Tuning an antibody against an HPt domain-containing protein

The starting design was an antibody Fv, a pair of heavy and light variable domains, modelled against a helical surface of an HPt domain-containing protein. Every structure and binding effect described here was computed, not measured.

Target sequence: MRTFDLIRDAVLPEFRERVADYLVEYEQVLGDSSADPQSLRIAAYQLRGYLRGLNTTRVLGMADWEELDRRVLETWLTRTPVKHSNNPQYQGAGSAPLLAAR

Starting design: VH: QVQLVQSGAEVKKPGSSVKVSCKASGGSFDNSAINWVRQAPGQGLEWMGGINLIFNLRNYAQKFQGRVTITADKSTSTAYMELSSLRSEDTAVYYCARRSLWFGFRIYGMEVWGQGTTVTVSS VL: QSVLTQPPSASGTPGQRVTISCSGSSSKDRPPRVNWYQQLPGTAPKLLIYDHDQRASGVPDRFSGSKSGTSASLAISGLQSEDEADYYCAARDYSRRALVFGGGIKLTVL

Predicted starting complex, target first:
Amino acid sequence: MRTFDLIRDAVLPEFRERVADYLVEYEQVLGDSSADPQSLRIAAYQLRGYLRGLNTTRVLGMADWEELDRRVLETWLTRTPVKHSNNPQYQGAGSAPLLAAR
Amino acid sequence: QVQLVQSGAEVKKPGSSVKVSCKASGGSFDNSAINWVRQAPGQGLEWMGGINLIFNLRNYAQKFQGRVTITADKSTSTAYMELSSLRSEDTAVYYCARRSLWFGFRIYGMEVWGQGTTVTVSS
Amino acid sequence: QSVLTQPPSASGTPGQRVTISCSGSSSKDRPPRVNWYQQLPGTAPKLLIYDHDQRASGVPDRFSGSKSGTSASLAISGLQSEDEADYYCAARDYSRRALVFGGGIKLTVL
């Protein structure tokens, strides 16, 4: 998945294996079209928190962090609602449920 | 304080299935990955698969894909491993082991191991 | 099969330092980030080292982990008779979403 490839390439070389290992389950759940909406939401927000932690420790640079955080938000958290899931907690009132539920 | 207690030894015939249980106590089950590792007599450790209980994700070693099923019941804090189409070379001690899924950079190995379950496959 | 290679055995005498190696064969050009497990005869494995150099809770300082080149190492200083065991390295193969163990190394204390 493009976003995860970008993360792995953007972190400091000495951290790439640790970061790749951390990302395995996130890439698996966020790339699974059959994952339940709650698991997708949890994984996306945890990934955003992890990316911010990588940035505050300078493992991930500011420009890369800004671009990657935007990609996560746009890919999994601000999508137009689709009719694949009938779970109202993942559908926002006039916006994506994940954003409205904050 | 965290413990993993496995089900008792089993003797099975070739072609049958075995289901081993792994009950956790003394700690959070839901924030864990439960892994299954086997060891044939006189051999090394071999990872079979695992389950991430936060995301309910299952992964299996390629060698066991199609024969192994890993499940969990959070209400009883119990993980299960079922191995089907048993052969004599499946005779081994089967371990469950827990990896903590705490937030942050910390990456733990398998910190807690069950006592092992001996499965013997013979005709 | 296994992407982690360990020698089959090693030996040392009490009080000496012994180093046990673990090398990857199909990883990137970085050394593998490994965990180390000790297995005493007739017992379940025990975590010694995680994240290549972090000691697990209760593990004595004489156990240390490191990595260099394409390999990882476990060093045991002040060798004791109770250190006689099998030692396994393990690493994640993230492309296969799998955990891989090395073949194990039997350490004998003479």
């Amino acid at each position: 998945m493009r976003t995860f490839d970008l993360i792995r390439d953007a972190v400091l070389p000495e951290f790439r294996e640790r970061v790749a290992d951390y990302l395995v389950e996130y890439e698996q759940v966020l790339g699974d079209s059959s994952a339940d909406p709650q698991s997708l939401r949890i994984a996306a927000y945890q990934l955003r928190g992890y990316l911010r932690g990588l940035n505050t420790t300078r493992v991930l640079g500011m420009a890369d962090w800004e671009e990657l955080d935007r990609r996560v938000l746009e890919t999994w958290l601000t999508r137009t609602p689709v009719k694949h899931s009938n779970n109202p907690q993942y559908q926002g009132a006039g916006s994506a449920p994940l954003l409205a539920a904050r | 304080q965290v413990q993993l207690v496995q089900s008792g030894a089993e003797v099975k015939k070739p072609g049958s299935s075995v289901k081993v249980s792994c009950k956790a106590s003394g700690g959070s089950f839901d924030n864990s990955a439960i892994n299954w590792v086997r060891q044939a007599p006189g051999q090394g450790l071999e990872w079979m698969g695992g389950i991430n209980l936060i995301f309910n994700l299952r992964n299996y070693a390629q060698k066991f894909q199609g024969r192994v099923t890993i499940t969990a019941d959070k209400s009883t804090s119990t993980a299960y491993m079922e191995l089907s189409s048993l052969r004599s070379e499946d005779t081994a001690v089967y371990y469950c082991a827990r990896r903590s899924l705490w937030f942050g950079f910390r990456i733990y190995g398998m910190e807690v191991w069950g006592q092992g379950t001996t499965v013997t496959v013979s005709s | 099969q296994s992407v982690l290679t360990q020698p089959p055995s090693a030996s040392g005498t009490p009080g000496q330092r012994v180093t046990i190696s673990c090398s990857g064969s199909s990883s990137k050009d970085r050394p593998p980030r490994v965990n180390w497990y000790q297995q005493l005869p007739g017992t379940a494995p025990k975590l010694l080292i995680y994240d290549h150099d972090q000691r697990a809770s209760g593990v004595p300082d004489r156990f240390s982990g490191s990595k260099s080149g394409t390999s990882a190492s476990l060093a045991i200083s002040g060798l004791q008779s109770e250190d006689e065991a099998d030692y396994y390295c393990a690493a994640r193969d993230y492309s296969r979403r799998a955990l891989v163990f090395g073949g194990g190394i039997k350490l004998t204390v003479l």

Residues are numbered sequentially along each chain, not by an antibody scheme. In CDR-H2, heavy F55 lay against target E25, Y26, V29, I42 and A43, heavy L57 covered target E25, Q28 and V29, and heavy N59 hydrogen-bonded to target Q28. Much of the remaining interface was charged. Heavy R99 formed a salt bridge with target E25, light R92 with target D21 and E25, and light D51 with target R18. Each trial altered the parent sequence, meaning the best design up to that point.

In trial 1, heavy F55→R with heavy I107→L was predicted to diminish binding. The variant could not be placed reliably, so its contacts were unknown. Arginine may have suited the largely nonpolar site of the phenylalanine poorly, but heavy I107 had rested against target R18 and D21, and either substitution could have been responsible.

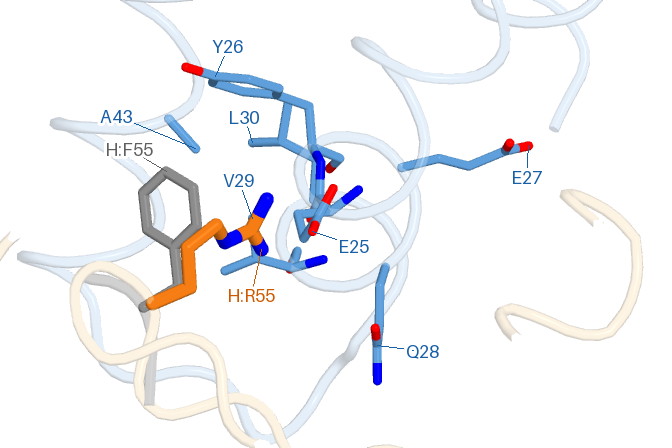
Heavy F55→R is shown near target E25, Y26, V29 and A43, with the old side chain gray, the new one orange and target residues blue. The close-ups each come from a single predicted structure, whose polar contacts are dashed; a bond that most other predictions lack is treated as absent in the text.

Trial 2, heavy N59→L, also diminished predicted binding and yielded no dependable pose. Leucine is close to asparagine in size, but its side chain cannot form hydrogen bonds, so losing the bond to target Q28 was a likely cause.

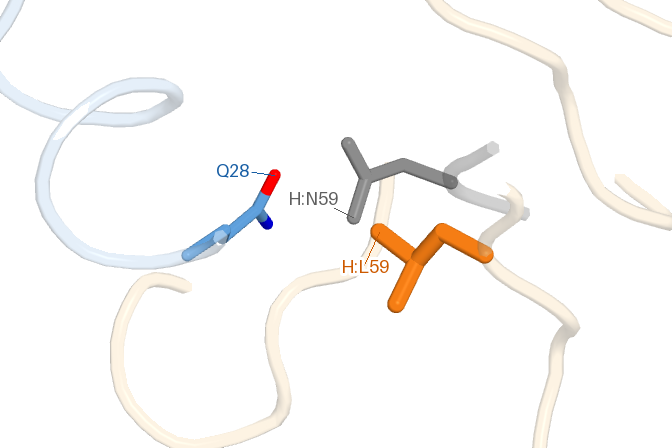
Heavy N59→L is shown beside target Q28.

Heavy N59→Y, in trial 3, was likewise predicted to diminish binding, and its placement was uncertain. Tyrosine can hydrogen-bond, but its hydroxyl sits at the end of a long, rigid side chain, perhaps too far out to meet target Q28 as the short amide had.

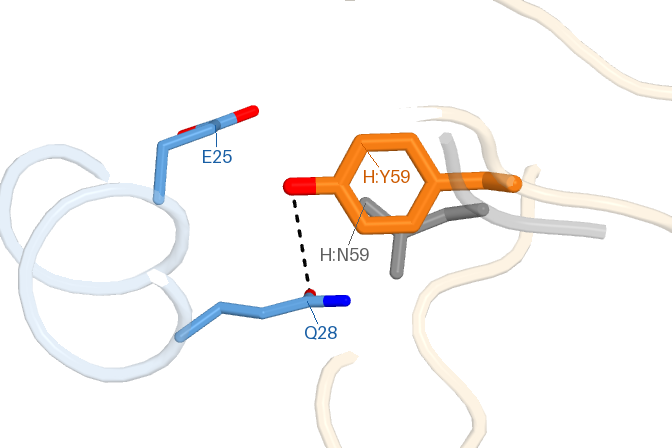
Heavy N59→Y appears with target E25 and Q28.

Trial 4 combined heavy F55→W, heavy L57→P and light R92→L, which together diminished computed binding. No clear pose emerged to separate the possible causes. The larger ring may have crowded target V29 and A43, proline may have distorted CDR-H2, and leucine could not keep the arginine's salt bridges to target D21 and E25.

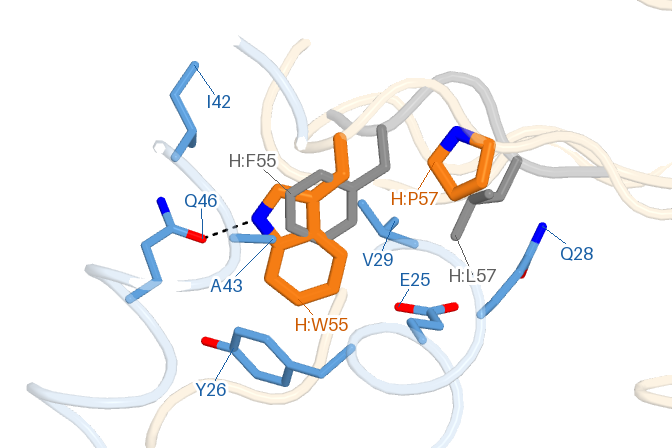
Heavy F55→W and L57→P are drawn with target residues including E25, Y26, Q28 and V29.

In trial 5, light D51→E left predicted binding about the same. The longer acid in CDR-L2 kept the salt bridge to target R18, suggesting that this pairing tolerated some extra reach. Elsewhere, light P31 gained contact with target E17, while light R92 lost its bridge to target D21. The substitution was not kept.

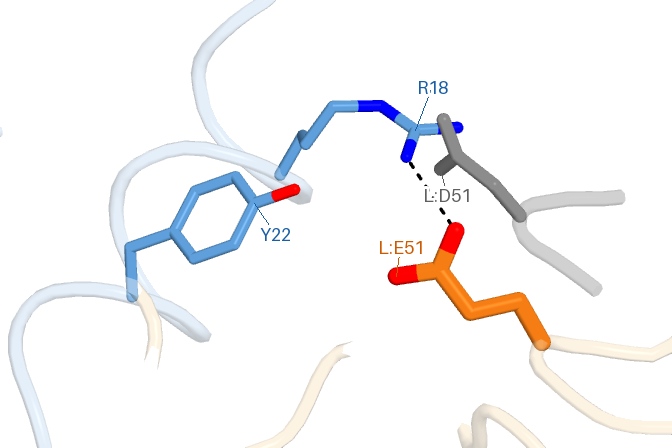
Light D51→E is shown with target R18 and Y22.

Trial 6 introduced heavy R58→D, heavy G104→W and light R30→Q, with essentially no change in predicted binding. The old residues had only grazed target Q28, Y50 and E17, respectively, and the new ones made no lasting contact. Their peripheral location probably explained why such different side chains were tolerated. The parent sequence stayed as it was.

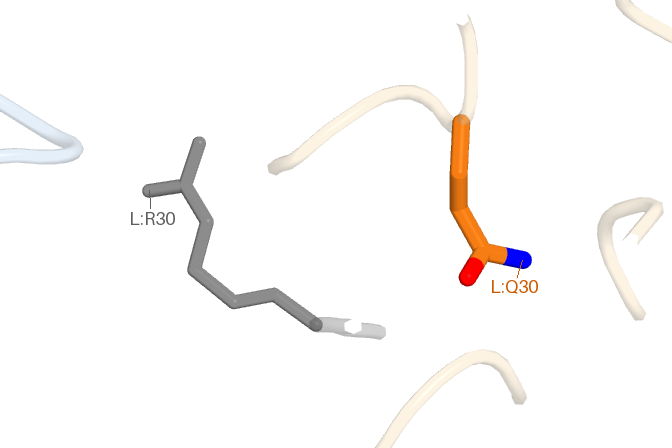
Light R30→Q is shown with no target residue near enough to draw.

Heavy N59→D, in trial 7, was predicted to diminish binding. The model gave no trustworthy pose. Aspartate keeps the shape of asparagine but adds a negative charge and cannot donate a side-chain hydrogen bond. Taken with leucine and tyrosine, it suggested that a short, neutral amide best suited the site facing target Q28.

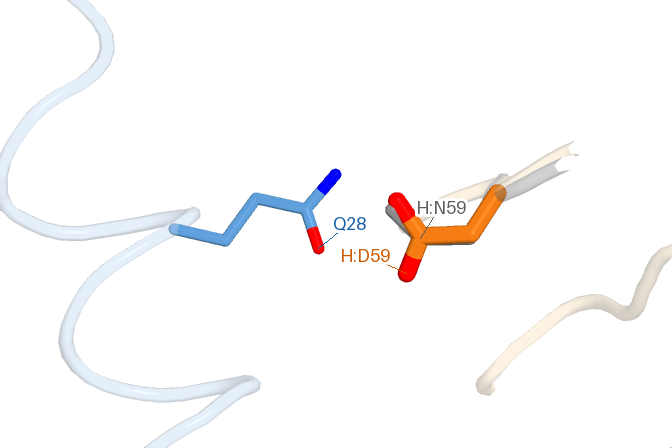
Heavy N59→D is drawn next to target Q28.

In trial 8, light P32→R was predicted to boost binding. This CDR-L1 proline had only brushed target E17, whereas arginine lay against it. A positive side chain plausibly suited this acidic area, although it formed no salt bridge, and removing proline may also have let the loop adjust. Light R33 lost its packing against target E17, and light R92 its bridge to target D21. The variant became the parent sequence, with several other contacts rearranged.

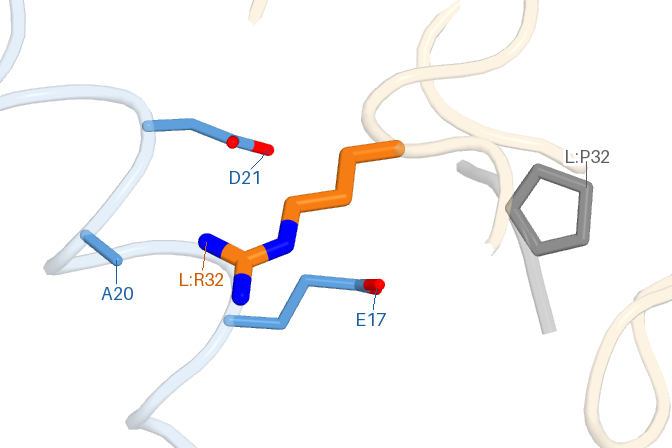
Light P32→R appears with target E17, A20 and D21.

Trial 9 paired heavy N59→Q with light R33→H and sharply diminished predicted binding. No reliable complex was obtained. Glutamine lengthened the amide that had met target Q28, while histidine shortened and largely neutralized a side chain that now lay against target D21. Both were plausible costs, but their shares were unknown.

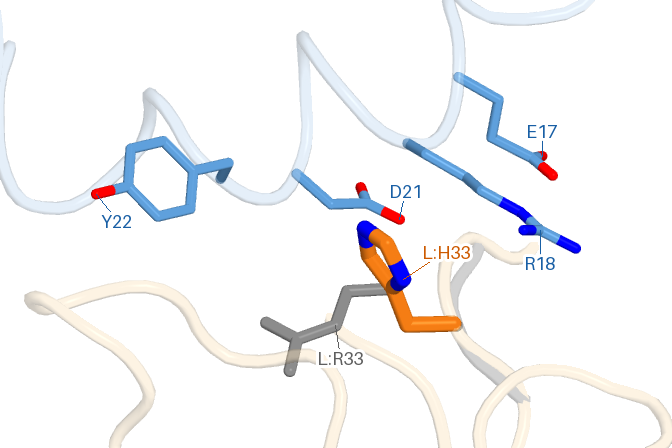
Light R33→H is shown among target E17, R18, D21 and Y22.

Heavy F55→D and light R30→N, in trial 10, were predicted to diminish binding greatly, and the pose was unresolved. In the parent sequence, heavy F55 occupied its nonpolar patch and made a backbone hydrogen bond to target S39, while light R30 now had a salt bridge to target E17. Aspartate would have put a negative charge on that patch, near target E25, and asparagine could not preserve the bridge.

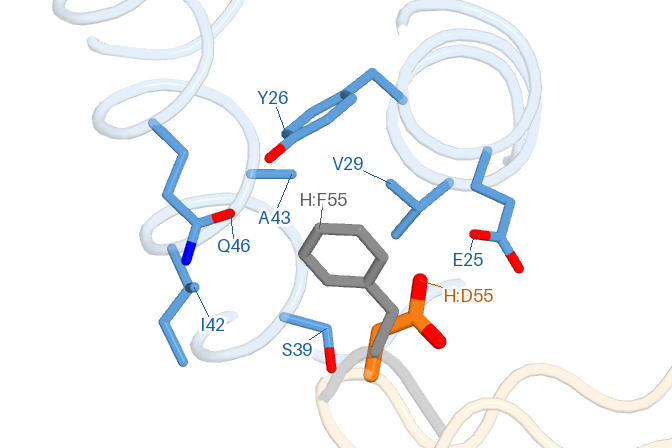
Heavy F55→D is drawn with target residues including E25, Y26, V29, S39 and A43.

Trial 11 made three heavy substitutions, N52→H, N59→H and I107→R, and strongly diminished computed binding. Beforehand, heavy N52 only skimmed target E25 and heavy I107 no longer held any contact. Disturbing the bond from heavy N59 to target Q28 was therefore a natural suspect, but without a credible pose, harm from the other enlarged side chains could not be excluded.

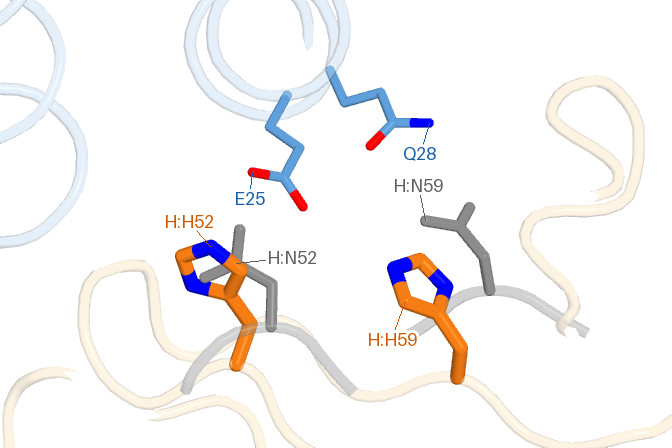
Heavy N52→H and N59→H appear beside target E25 and Q28.

In trial 12, light R92→M was predicted to diminish binding. By then this CDR-L3 arginine made only glancing contact with target V24 and E25, and methionine made none that persisted. So small a contact change explained little, though the positive charge may have helped at a distance near the target's acids.

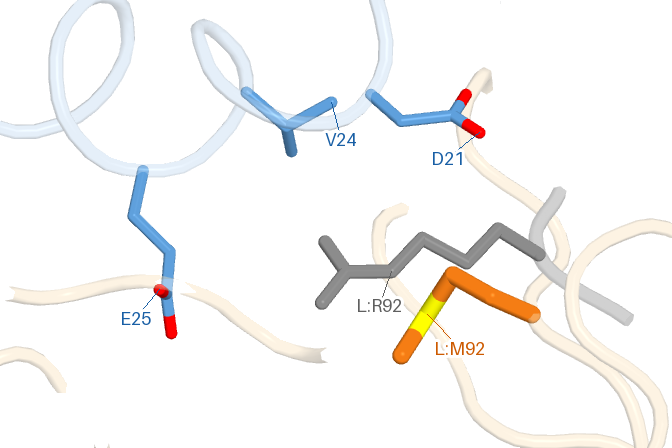
Light R92→M is shown with target D21, V24 and E25.

Trial 13 brought together heavy R58→Q, heavy F103→Y and light Y94→D, and boosted predicted binding. None of the new residues held a contact with the target. The heavy positions had been marginal already, but light Y94 had hydrogen-bonded to target D21 and lain against both it and V24.

The gains appeared elsewhere. Light R96 formed a salt bridge with target E17, light R33 regained contact with that residue, and light R92 settled against target D21. Meanwhile, light R32 left target E17 and heavy F55 lost its bond to target S39. Replacing the tyrosine may have let nearby arginines engage the acids, although this trial alone could not assign credit. All three substitutions were carried forward.

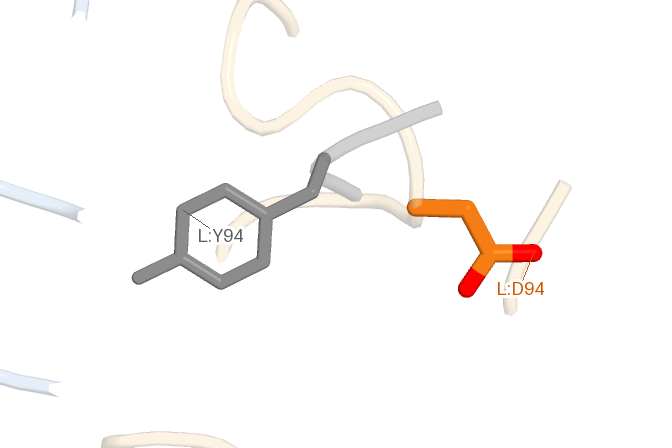
Light Y94→D is shown without target residues, as none lay close enough.

Heavy F55→L with heavy I107→S, in trial 14, was predicted to boost binding as well. Leucine kept the contacts with target E25, Y26, V29 and A43 and gave up I42, so the patch did not appear to need an aromatic ring. Neither isoleucine nor serine at heavy 107 engaged the target consistently. The contacts did not explain the gain or show which substitution produced it. Both entered the parent sequence.

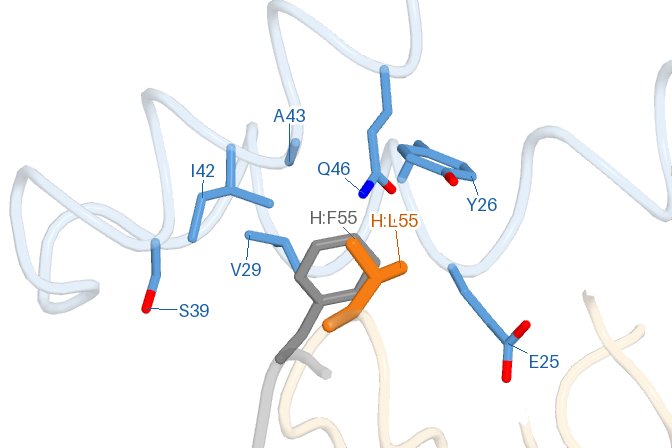
Heavy F55→L appears with target residues including E25, Y26, V29, I42 and A43.

In trial 15, heavy F105→P, light D94→Y and light R97→K greatly diminished predicted binding. Proline lost the phenylalanine's contact with target Y50, whereas lysine stayed against target Q28. Tyrosine recovered its contacts with target D21 and V24, and light R32 and R33 gained contact with target E17 and D21, respectively. However, light R30 and R96 lost their salt bridges to target E17, and light R92 left target D21. The lost charge pairs and aromatic packing may both have mattered.

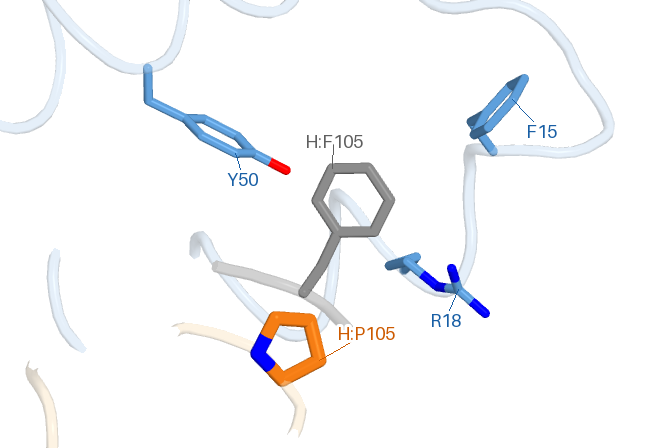
Heavy F105→P is drawn with target F15, R18 and Y50.

Trial 16, heavy R99→G, was predicted to diminish binding severely. Glycine removed the salt bridge from CDR-H3 to target E25, and light R30 also lost its bridge to target E17. With heavy L55 and L57 lying against target E25, the arginine probably supplied a valuable countercharge to a partly covered acid. Glycine may also have loosened the loop.

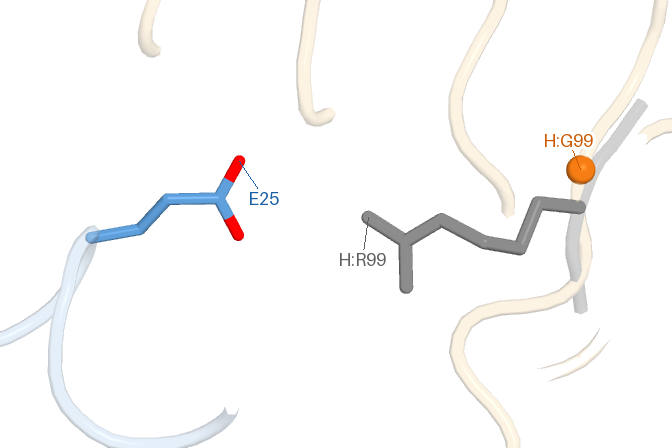
Heavy R99→G is shown beside target E25.

In trial 17, light D94→Y on its own greatly diminished predicted binding. Tyrosine again lay against target D21 and V24, light R32 and R33 gained contacts, and light R92 formed a salt bridge with target D21. Yet light R96 lost its bridges to target E17 and D21 and its contact with target A20. Tyrosine apparently competed with that arginine for the same surface. This isolated reversal supported a role for light position 94 in trials 13 and 15, and illustrated how a residue can make reasonable contacts while displacing better ones.

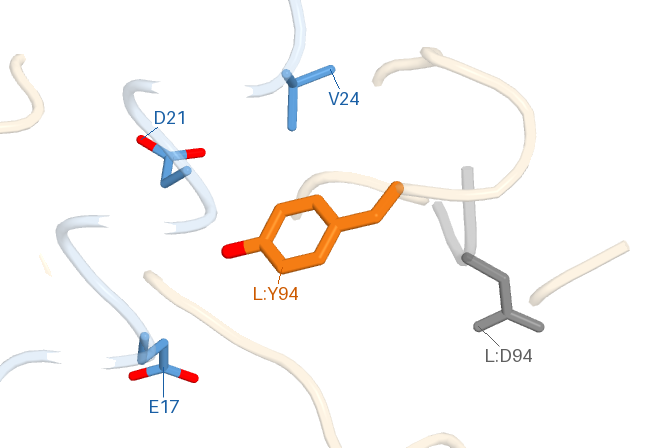
Light D94→Y appears with target E17, D21 and V24.

The best design overall came from trial 14 and carried heavy F55→L, R58→Q, F103→Y and I107→S with light P32→R and Y94→D. Together these were predicted to boost binding greatly over the start, although confidence in the modelled interface was only moderate.

Final design: VH: QVQLVQSGAEVKKPGSSVKVSCKASGGSFDNSAINWVRQAPGQGLEWMGGINLILNLQNYAQKFQGRVTITADKSTSTAYMELSSLRSEDTAVYYCARRSLWYGFRSYGMEVWGQGTTVTVSS VL: QSVLTQPPSASGTPGQRVTISCSGSSSKDRPRRVNWYQQLPGTAPKLLIYDHDQRASGVPDRFSGSKSGTSASLAISGLQSEDEADYYCAARDDSRRALVFGGGIKLTVL

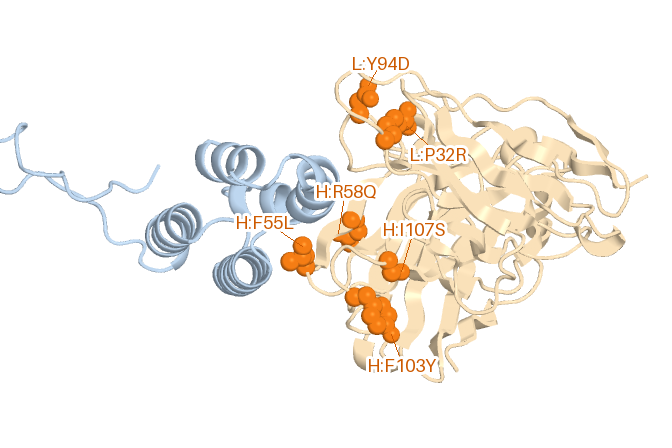
The whole final complex is shown with the target pale blue, the binder pale orange and side chains that differ from the start as orange spheres.

For this target, the predictions favored positive side chains facing its acidic E17, D21 and E25. Heavy R99 paired with target E25, light R96 with target E17 and D21, light R30 with target E17, and light R33 with target D21. Arginine was also preferred over proline at light 32 and over methionine at light 92. Opposite target R18, either acid served at light 51. At light 94, aspartate was strongly favored over tyrosine, probably because it left room for light R96.

Beside that charged region, the predictions favored asparagine at heavy 59 for target Q28, and a nonpolar leucine or phenylalanine at heavy 55 for the patch around target Y26, V29 and A43. Heavy N52 hydrogen-bonded to target E25, and heavy L57, heavy F105 and light R97 added packing, though none of these was tested alone. The clearest things to avoid were replacing heavy N59, removing the arginine at heavy 99 or light 92, and placing tyrosine at light 94. Charged residues or tryptophan at heavy 55, and proline at heavy 57 or 105, also looked unfavorable, but that evidence came only from combined substitutions.